Side-chain choices in a minibinder against a DUF4440 protein

The target is a DUF4440 domain-containing protein from Gammaproteobacteria, or possibly one domain of it: MNRFVKEVFDAHVLIQRWFSDSAAPGQVCDELLARFSPAYSMVTITGHRLDHPALCAFFRAQRGAKSGLKIEVEKPVVIAESEKGAVVAYQERQQLPGQPVTLRYSTVVFVVNAEGKILWRHLHETPAA

The starting design is a minibinder of 63 residues: QNNKRYNRREAREEAEKLASLLPDKDAREVREAYEELVRAGLSNNEIVREARKVGFKKLAKYV

Predicted complex (target, then binder):
């Protein structure tokens, strides 16, 4: 498995655990947030921008906020790749108990830091029609 | 942010920051919640905390 594709899957395992489990230890959020560059930004499915401080405040508030949340990462494609980063496109399927499945198309920009760690640099998400 | 003390201007700026992350209907609801918290006489730190709860609950639909 491509290391950047693996990072997409691994991060969503932590997101699912943090959002779905009110008993998740705080270390889950710490490990999740450690994957993001201090320069991170994203565009949400409504076209609004979050910077790194806003993402951190948001994630810290989300322990157990979506009880029973299931996330599936689907159809990952490496758009561009080098030793210093990558662009990966994927689909993210979400379902809460008793609710319709939602789907979004996501494009992530990764950078690799001096220690060789893969960091989320930018995310752009679009809701599926 | 343990020990952060908000003055009234800073509390309003936090509410506006939350609203700026949201589509128009949700943004209006955050601003309305802020005004209700002010009228209820909550401290600025309580206002920020409660406004964040409202704003982040709405934002969770989109992130």

The target's site combines a helix bearing Ala54, Ala57, Phe58 and Phe59 with strands bearing Met42, Thr44, His48, Leu50, Asp51, Gln94 and Arg104, plus the loop residues Ile45, Thr46 and Lys66. All structures and binding effects described here are predicted by computation, and none is measured.

The binder starts with two contact patches. In one, Leu21 ends its first helix against target Leu50, while the following loop residues, Leu22 and Pro23, meet target His48. In the other, Phe56, Leu59 and Ala60 of its third helix surround target Phe58, Tyr62 rests on target Ile45 and Thr46, and the terminal Val63 touches target Met42 and Phe58. Every mutation is made in the binder, on the best design so far.

The first mutant, p.Leu22Tyr, ranks far worse than the start. Leu22 hydrogen-bonds to target His48 through its backbone, which tyrosine could also do, yet the mutant has no reliably predicted binding position. The leucine side chain may help shape the loop that presents this bond.

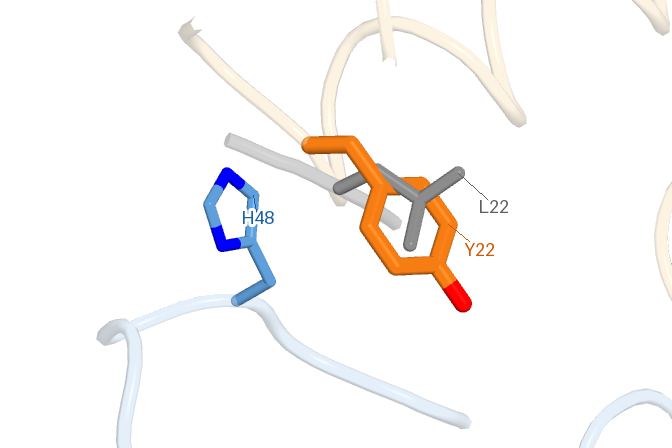
The p.Leu22Tyr mutant is overlaid on the earlier pose near target His48, with the old side chain gray, the new one orange and target residues blue. Each close-up shows one of several predicted models, with close polar atoms joined by dashes; the text counts only contacts that most of the models share.

The pair p.Gln1Asn + p.Val63Ile ranks better and becomes the best design so far. Neither residue at binder position 1 holds a lasting contact with the target. Ile63 keeps valine's packing on target Met42 and Phe58 and its backbone hydrogen bond to Arg104, and adds a backbone bond to Gln94. Binder Tyr62 gains a backbone bond to target Arg104, while binder Leu59 leaves target Leu50. The larger terminal residue plausibly seats the chain end better, although the two mutations cannot be separated.

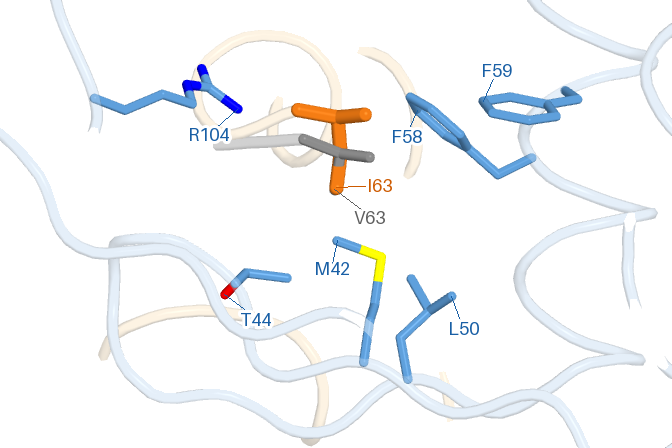
The p.Val63Ile site is shown with target Met42, Phe58 and Arg104.

On that background, p.Ile63Phe is predicted to improve binding and is carried forward. Phenylalanine preserves both backbone bonds and the packing on target Met42 and Phe58, and also reaches target Thr44, Leu50 and Phe59. Its broad nonpolar ring appears to fill a hollow between the target's helix and strands that isoleucine only partly occupies.

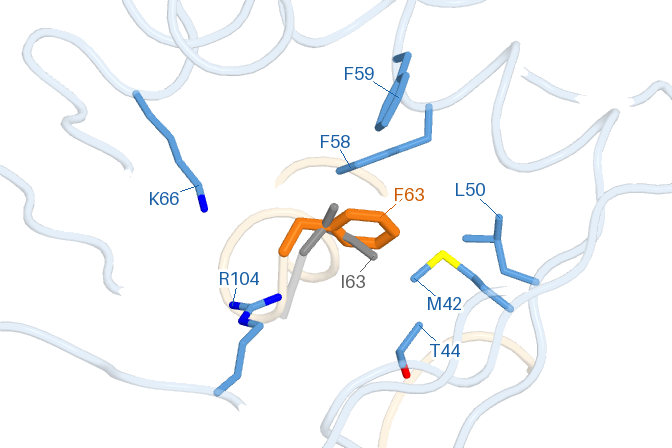
The p.Ile63Phe site is shown with target Met42, Thr44, Leu50, Phe58 and Phe59.

With p.Asp26Glu the ranking is about the same, and Asp26 stays. Both acids sit in the binder's second helix without steady contact with the target, so a slightly longer side chain has little to affect.

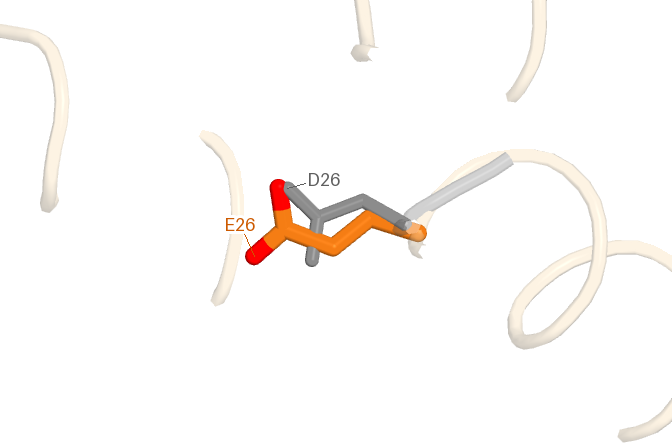
The p.Asp26Glu site has no target residue close enough to draw.

The mutant p.Pro23Ala + p.Phe63Leu scores far below the best design so far, and its placement on the target is uncertain. Binder Pro23 normally lies against target Thr46 and His48. Alanine gives up proline's rigidity and leucine gives up the aromatic ring, so either patch, or both, could be at fault.

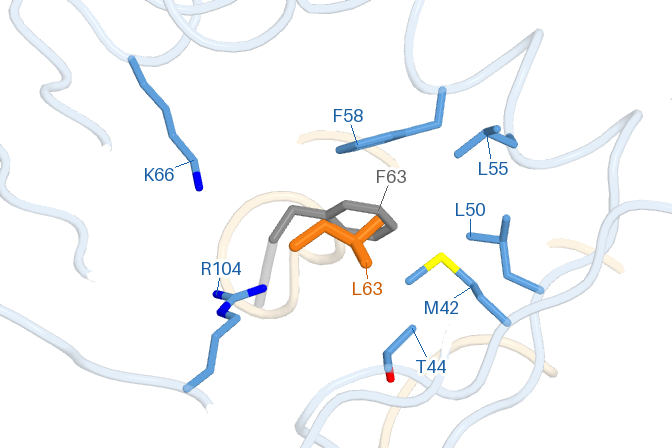
The p.Phe63Leu site is shown with target Met42, Thr44, Leu50 and Phe58.

The calculation strongly disfavors p.Leu59Ile + p.Phe63Tyr, finding no dependable complex. Both original residues touch target Phe58. Isoleucine branches close to the backbone, which suits a helix less well, and tyrosine brings a hydroxyl to a largely nonpolar hollow. Either could explain the result.

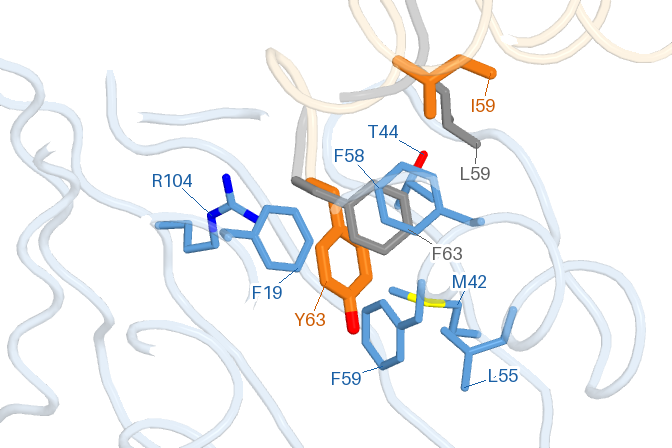
The p.Leu59Ile + p.Phe63Tyr sites are shown with target Met42, Thr44, Phe58 and Phe59.

For p.Asn2Ser + p.Phe63Val, the ranking is far worse. Binder position 2 has no steady partner before or after. Val63 retains target Met42, Phe58 and the bond to Arg104, but loses Thr44, Leu50, Phe59 and the bond to Gln94. Binder Tyr62 also loses its bond to target Arg104. These losses point toward position 63, without excluding an effect of the serine.

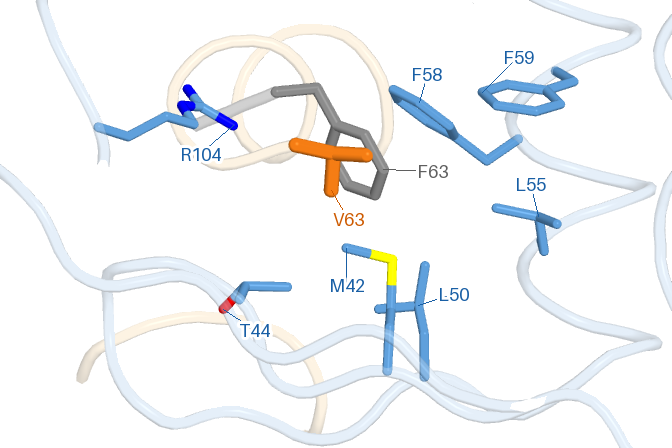
The p.Phe63Val site is shown with target Met42, Thr44, Leu50, Phe58 and Phe59.

Next, p.Leu22Ser is predicted to impair binding severely. The backbone bond to target His48 gives way to a glancing contact. The other patch shifts too: binder Leu59 regains target Leu50, while binder Phe63 trades target Thr44 and Leu50 for Phe19. With both a smaller and a larger residue disfavored at position 22, leucine's particular shape seems to support the binding geometry.

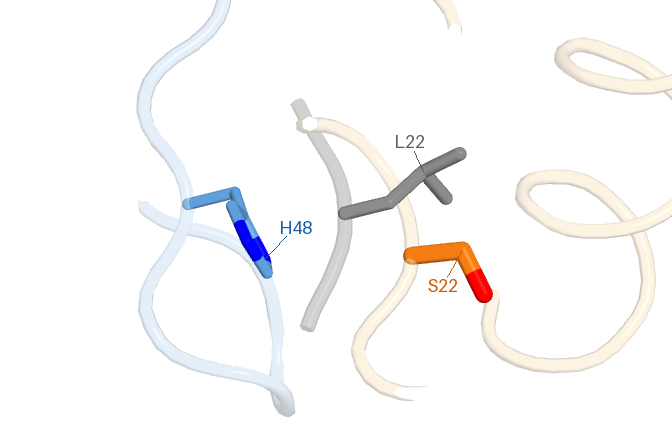
The p.Leu22Ser site is shown with target His48.

The mutation p.Phe56Arg scores far below the best design so far. Binder Phe56 covers Ala57, Phe58 and Ala61 on the target's helix, whereas the arginine mutant cannot be placed with confidence. A flexible, charged side chain is probably a poor cover for methyl groups and an aromatic ring.

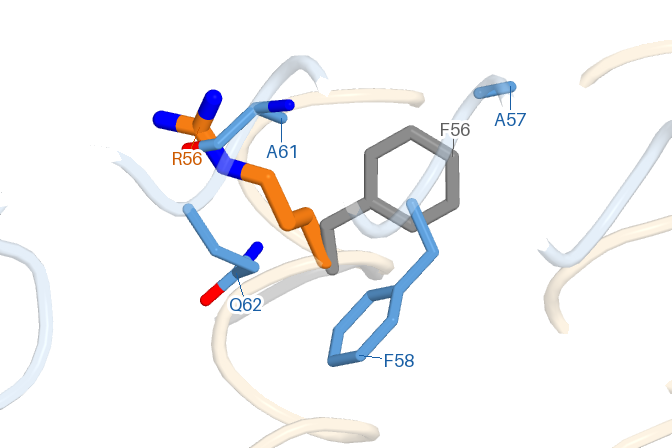
The p.Phe56Arg mutant is overlaid on the earlier pose near target Ala57, Phe58 and Ala61.

In p.Leu22Glu, predicted binding is greatly impaired. No trustworthy arrangement emerges in which to look for the bond to target His48. Glutamate is near leucine in size but charged, which suggests that nonpolar character matters here along with shape.

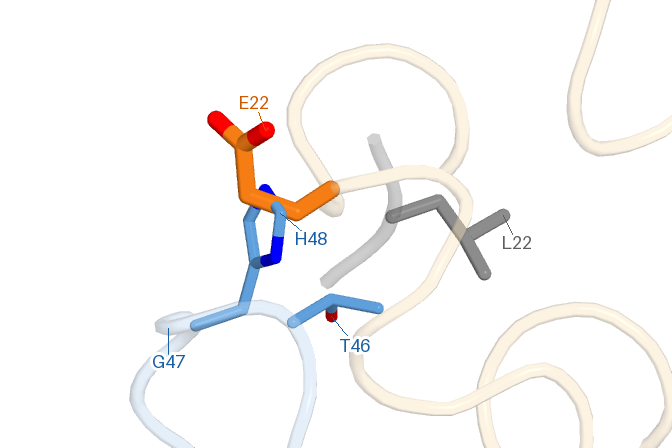
The p.Leu22Glu mutant is overlaid on the earlier pose near target Thr46, Gly47 and His48.

The mutant p.Leu59Phe ranks worse. The new ring keeps leucine's contact with target Phe58 and adds Thr44 and Leu50, but binder Phe63 loses those same residues and meets target Phe19 instead. The two binder rings seem to compete for one surface, so a gain at one position costs its neighbor.

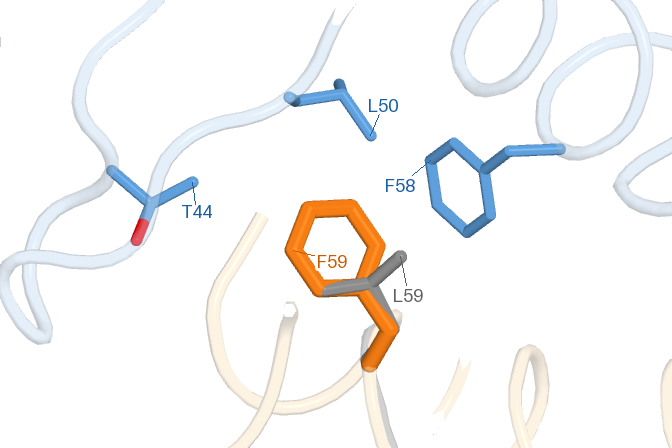
The p.Leu59Phe site is shown with target Thr44, Leu50 and Phe58.

Making p.Leu21Val leaves the ranking essentially unchanged, and it is not adopted. Valine rests on target Leu50 as leucine does, so a shorter nonpolar side chain apparently suffices for this contact.

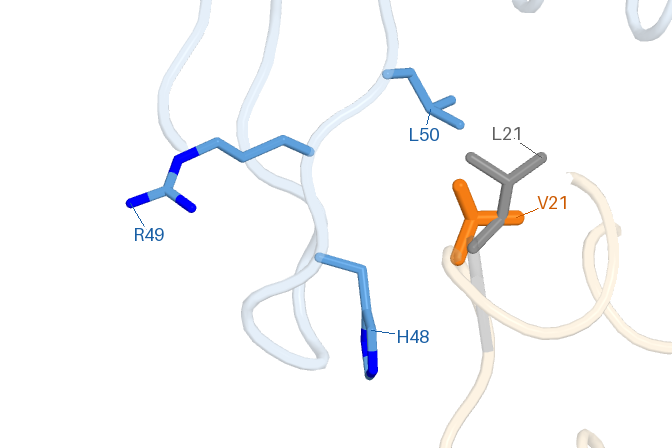
The p.Leu21Val site is shown with target His48, Arg49 and Leu50.

At the same position, p.Leu21Met is favored by the calculation and becomes the best design so far. Methionine keeps target Leu50 and extends to Ala54, and binder Lys17, a helical turn away, forms a salt bridge with target Asp51. The longer, unbranched side chain may settle the first helix more snugly against the target. In this design binder Leu59 again touches target Leu50 as well as Phe58.

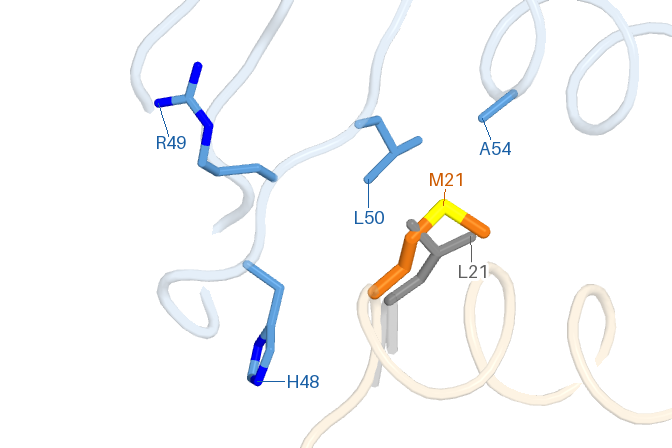
The p.Leu21Met site is shown with target Leu50 and Ala54.

The combination p.Ser20Ala + p.Leu59Phe scores below this design. Binder position 20 only grazes target His48 with either residue. The ring at binder position 59 again reaches target Thr44, which binder Phe63 gives up as it meets target Phe19. The salt bridge to target Asp51 and the methionine's contact with target Ala54 also disappear. This resembles the crowding inferred for p.Leu59Phe alone, though the alanine may contribute.

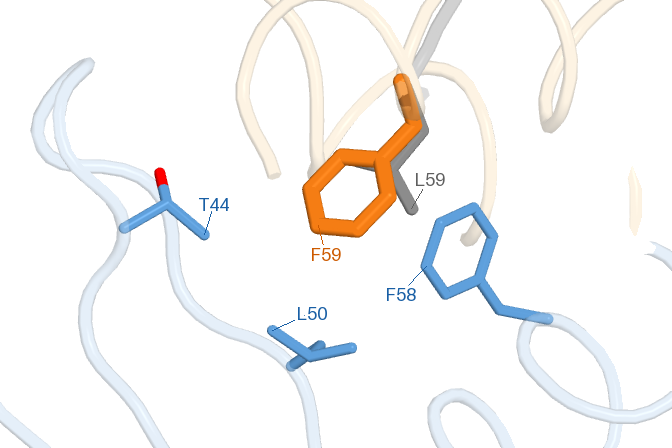
The p.Leu59Phe site is shown with target Thr44, Leu50 and Phe58.

With p.Leu59Arg, the design ranks far worse and has no well-defined bound position. Leucine lies against target Leu50 and Phe58, and arginine would probably bury a charge among these nonpolar side chains.

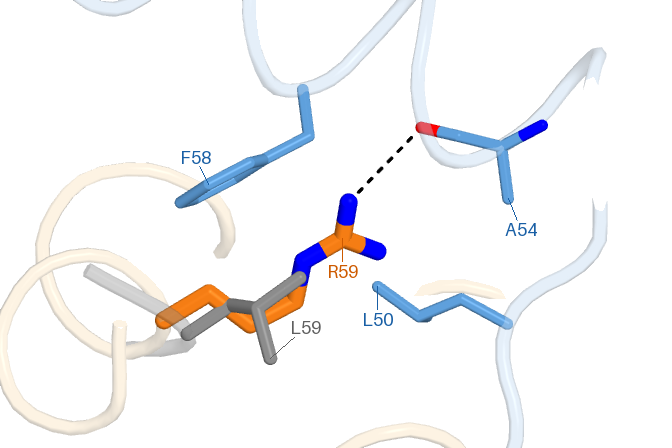
The p.Leu59Arg site is shown with target Leu50, Ala54 and Phe58.

The pair p.Tyr62Phe + p.Phe63His is heavily disfavored, and the modelled complex is unreliable. One mutation removes the hydroxyl from the ring resting on target Ile45 and Thr46, and the other offers the hollow a smaller, more polar ring. Histidine is a plausible cause, but the tyrosine hydroxyl is not tested separately.

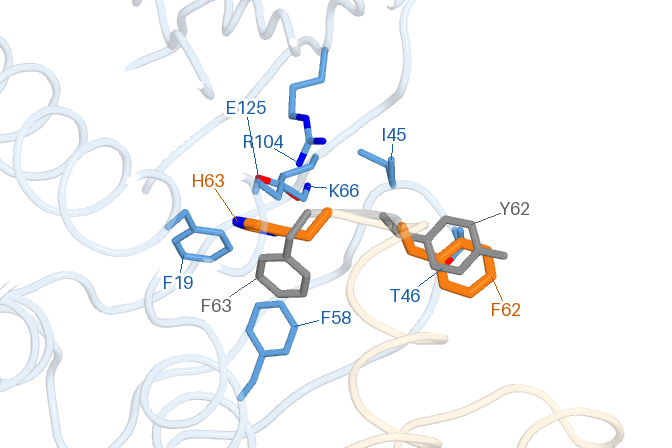
The p.Tyr62Phe + p.Phe63His sites are shown with target Ile45, Thr46, Phe58 and Arg104.

A large drop in rank follows p.Leu59Tyr + p.Ala60Met, again without a credible bound structure. Binder Ala60 normally touches target Phe58 and bonds through its backbone to target Lys66, right beside binder Leu59. Enlarging both may hold the helix off the target, though their separate effects are unknown.

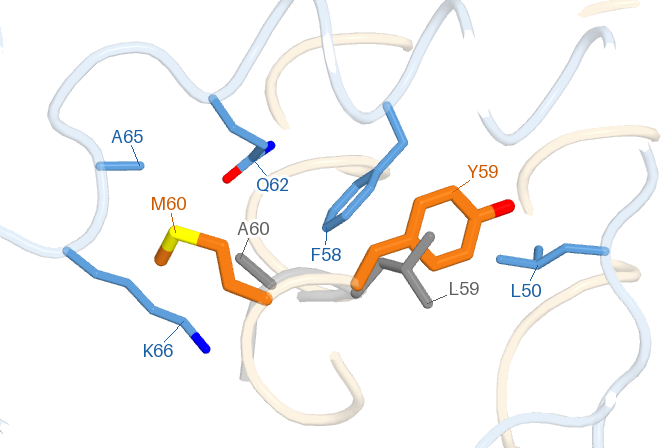
The p.Leu59Tyr + p.Ala60Met sites are shown with target Leu50, Phe58 and Lys66.

On its own, p.Phe63Val ranks worse. Valine keeps target Met42, Phe58 and the bond to Arg104, but gives up Thr44, Leu50, Phe59 and the bond to Gln94. This isolates the value of the larger residue. The drop is milder than with p.Asn2Ser included, but the background now has Met21, so the difference cannot be assigned to the serine.

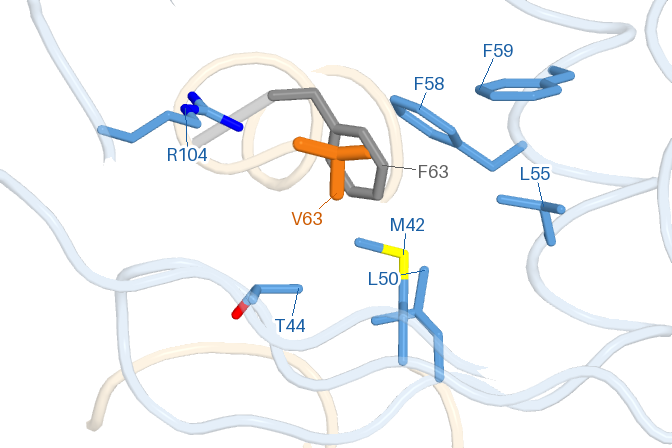
The single p.Phe63Val mutation is shown with target Met42, Thr44, Leu50, Phe58 and Phe59.

The mutant p.Phe63Asp scores far below the best design so far and yields no convincing complex. Target Arg104 and Lys66 are nearby, but the phenylalanine side chain faces mostly nonpolar residues. Aspartate would likely leave that space underfilled and pay a cost for shedding water.

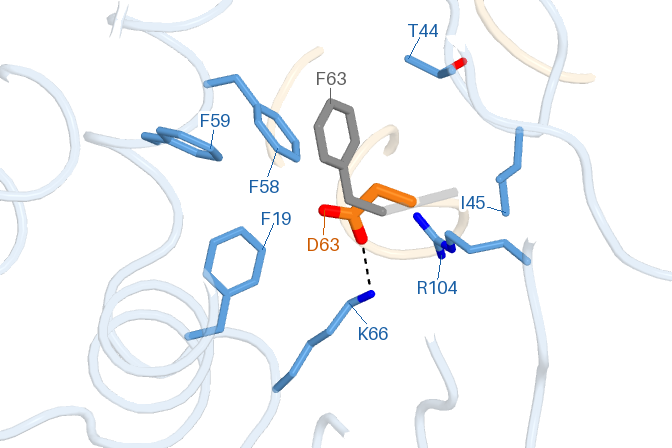
The p.Phe63Asp site is shown with target Thr44, Phe58, Phe59, Lys66 and Arg104.

The best design overall carries p.Gln1Asn + p.Leu21Met + p.Val63Phe, ranks far better than the start, and has a confidently predicted interface: NNNKRYNRREAREEAEKLASMLPDKDAREVREAYEELVRAGLSNNEIVREARKVGFKKLAKYF

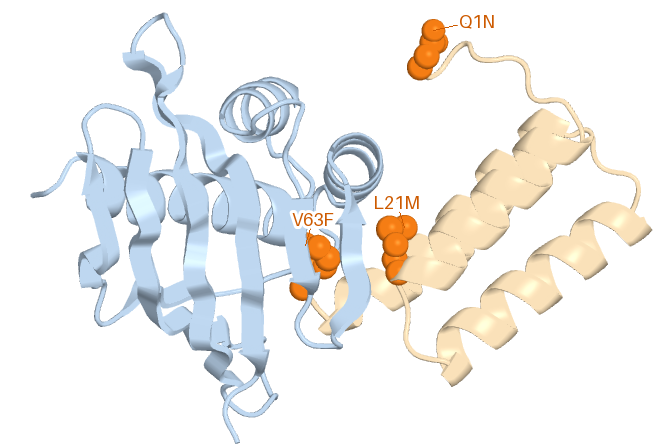
The final complex shows the target in pale blue and the binder in pale orange, with side chains that differ from the start as orange spheres.

For this target, the predictions favor a close nonpolar fit around its Phe58 and Leu50. They favor phenylalanine at binder position 63, filling the hollow while its backbone bonds to target Gln94 and Arg104, with leucine at 59 leaving it room and phenylalanine at 56 covering the target's helix. In the other patch they favor methionine at 21, accompanied by the salt bridge from binder Lys17 to target Asp51, and leucine at 22, whose backbone bonds to target His48. Binder Pro23, Ala60 and Tyr62 also make contacts, but change only in paired mutants, so their individual requirements remain open. The calculations argue against arginine at 56 or 59, a competing ring at 59, a small or acidic residue at 63, and an aromatic, small polar or acidic replacement for Leu22.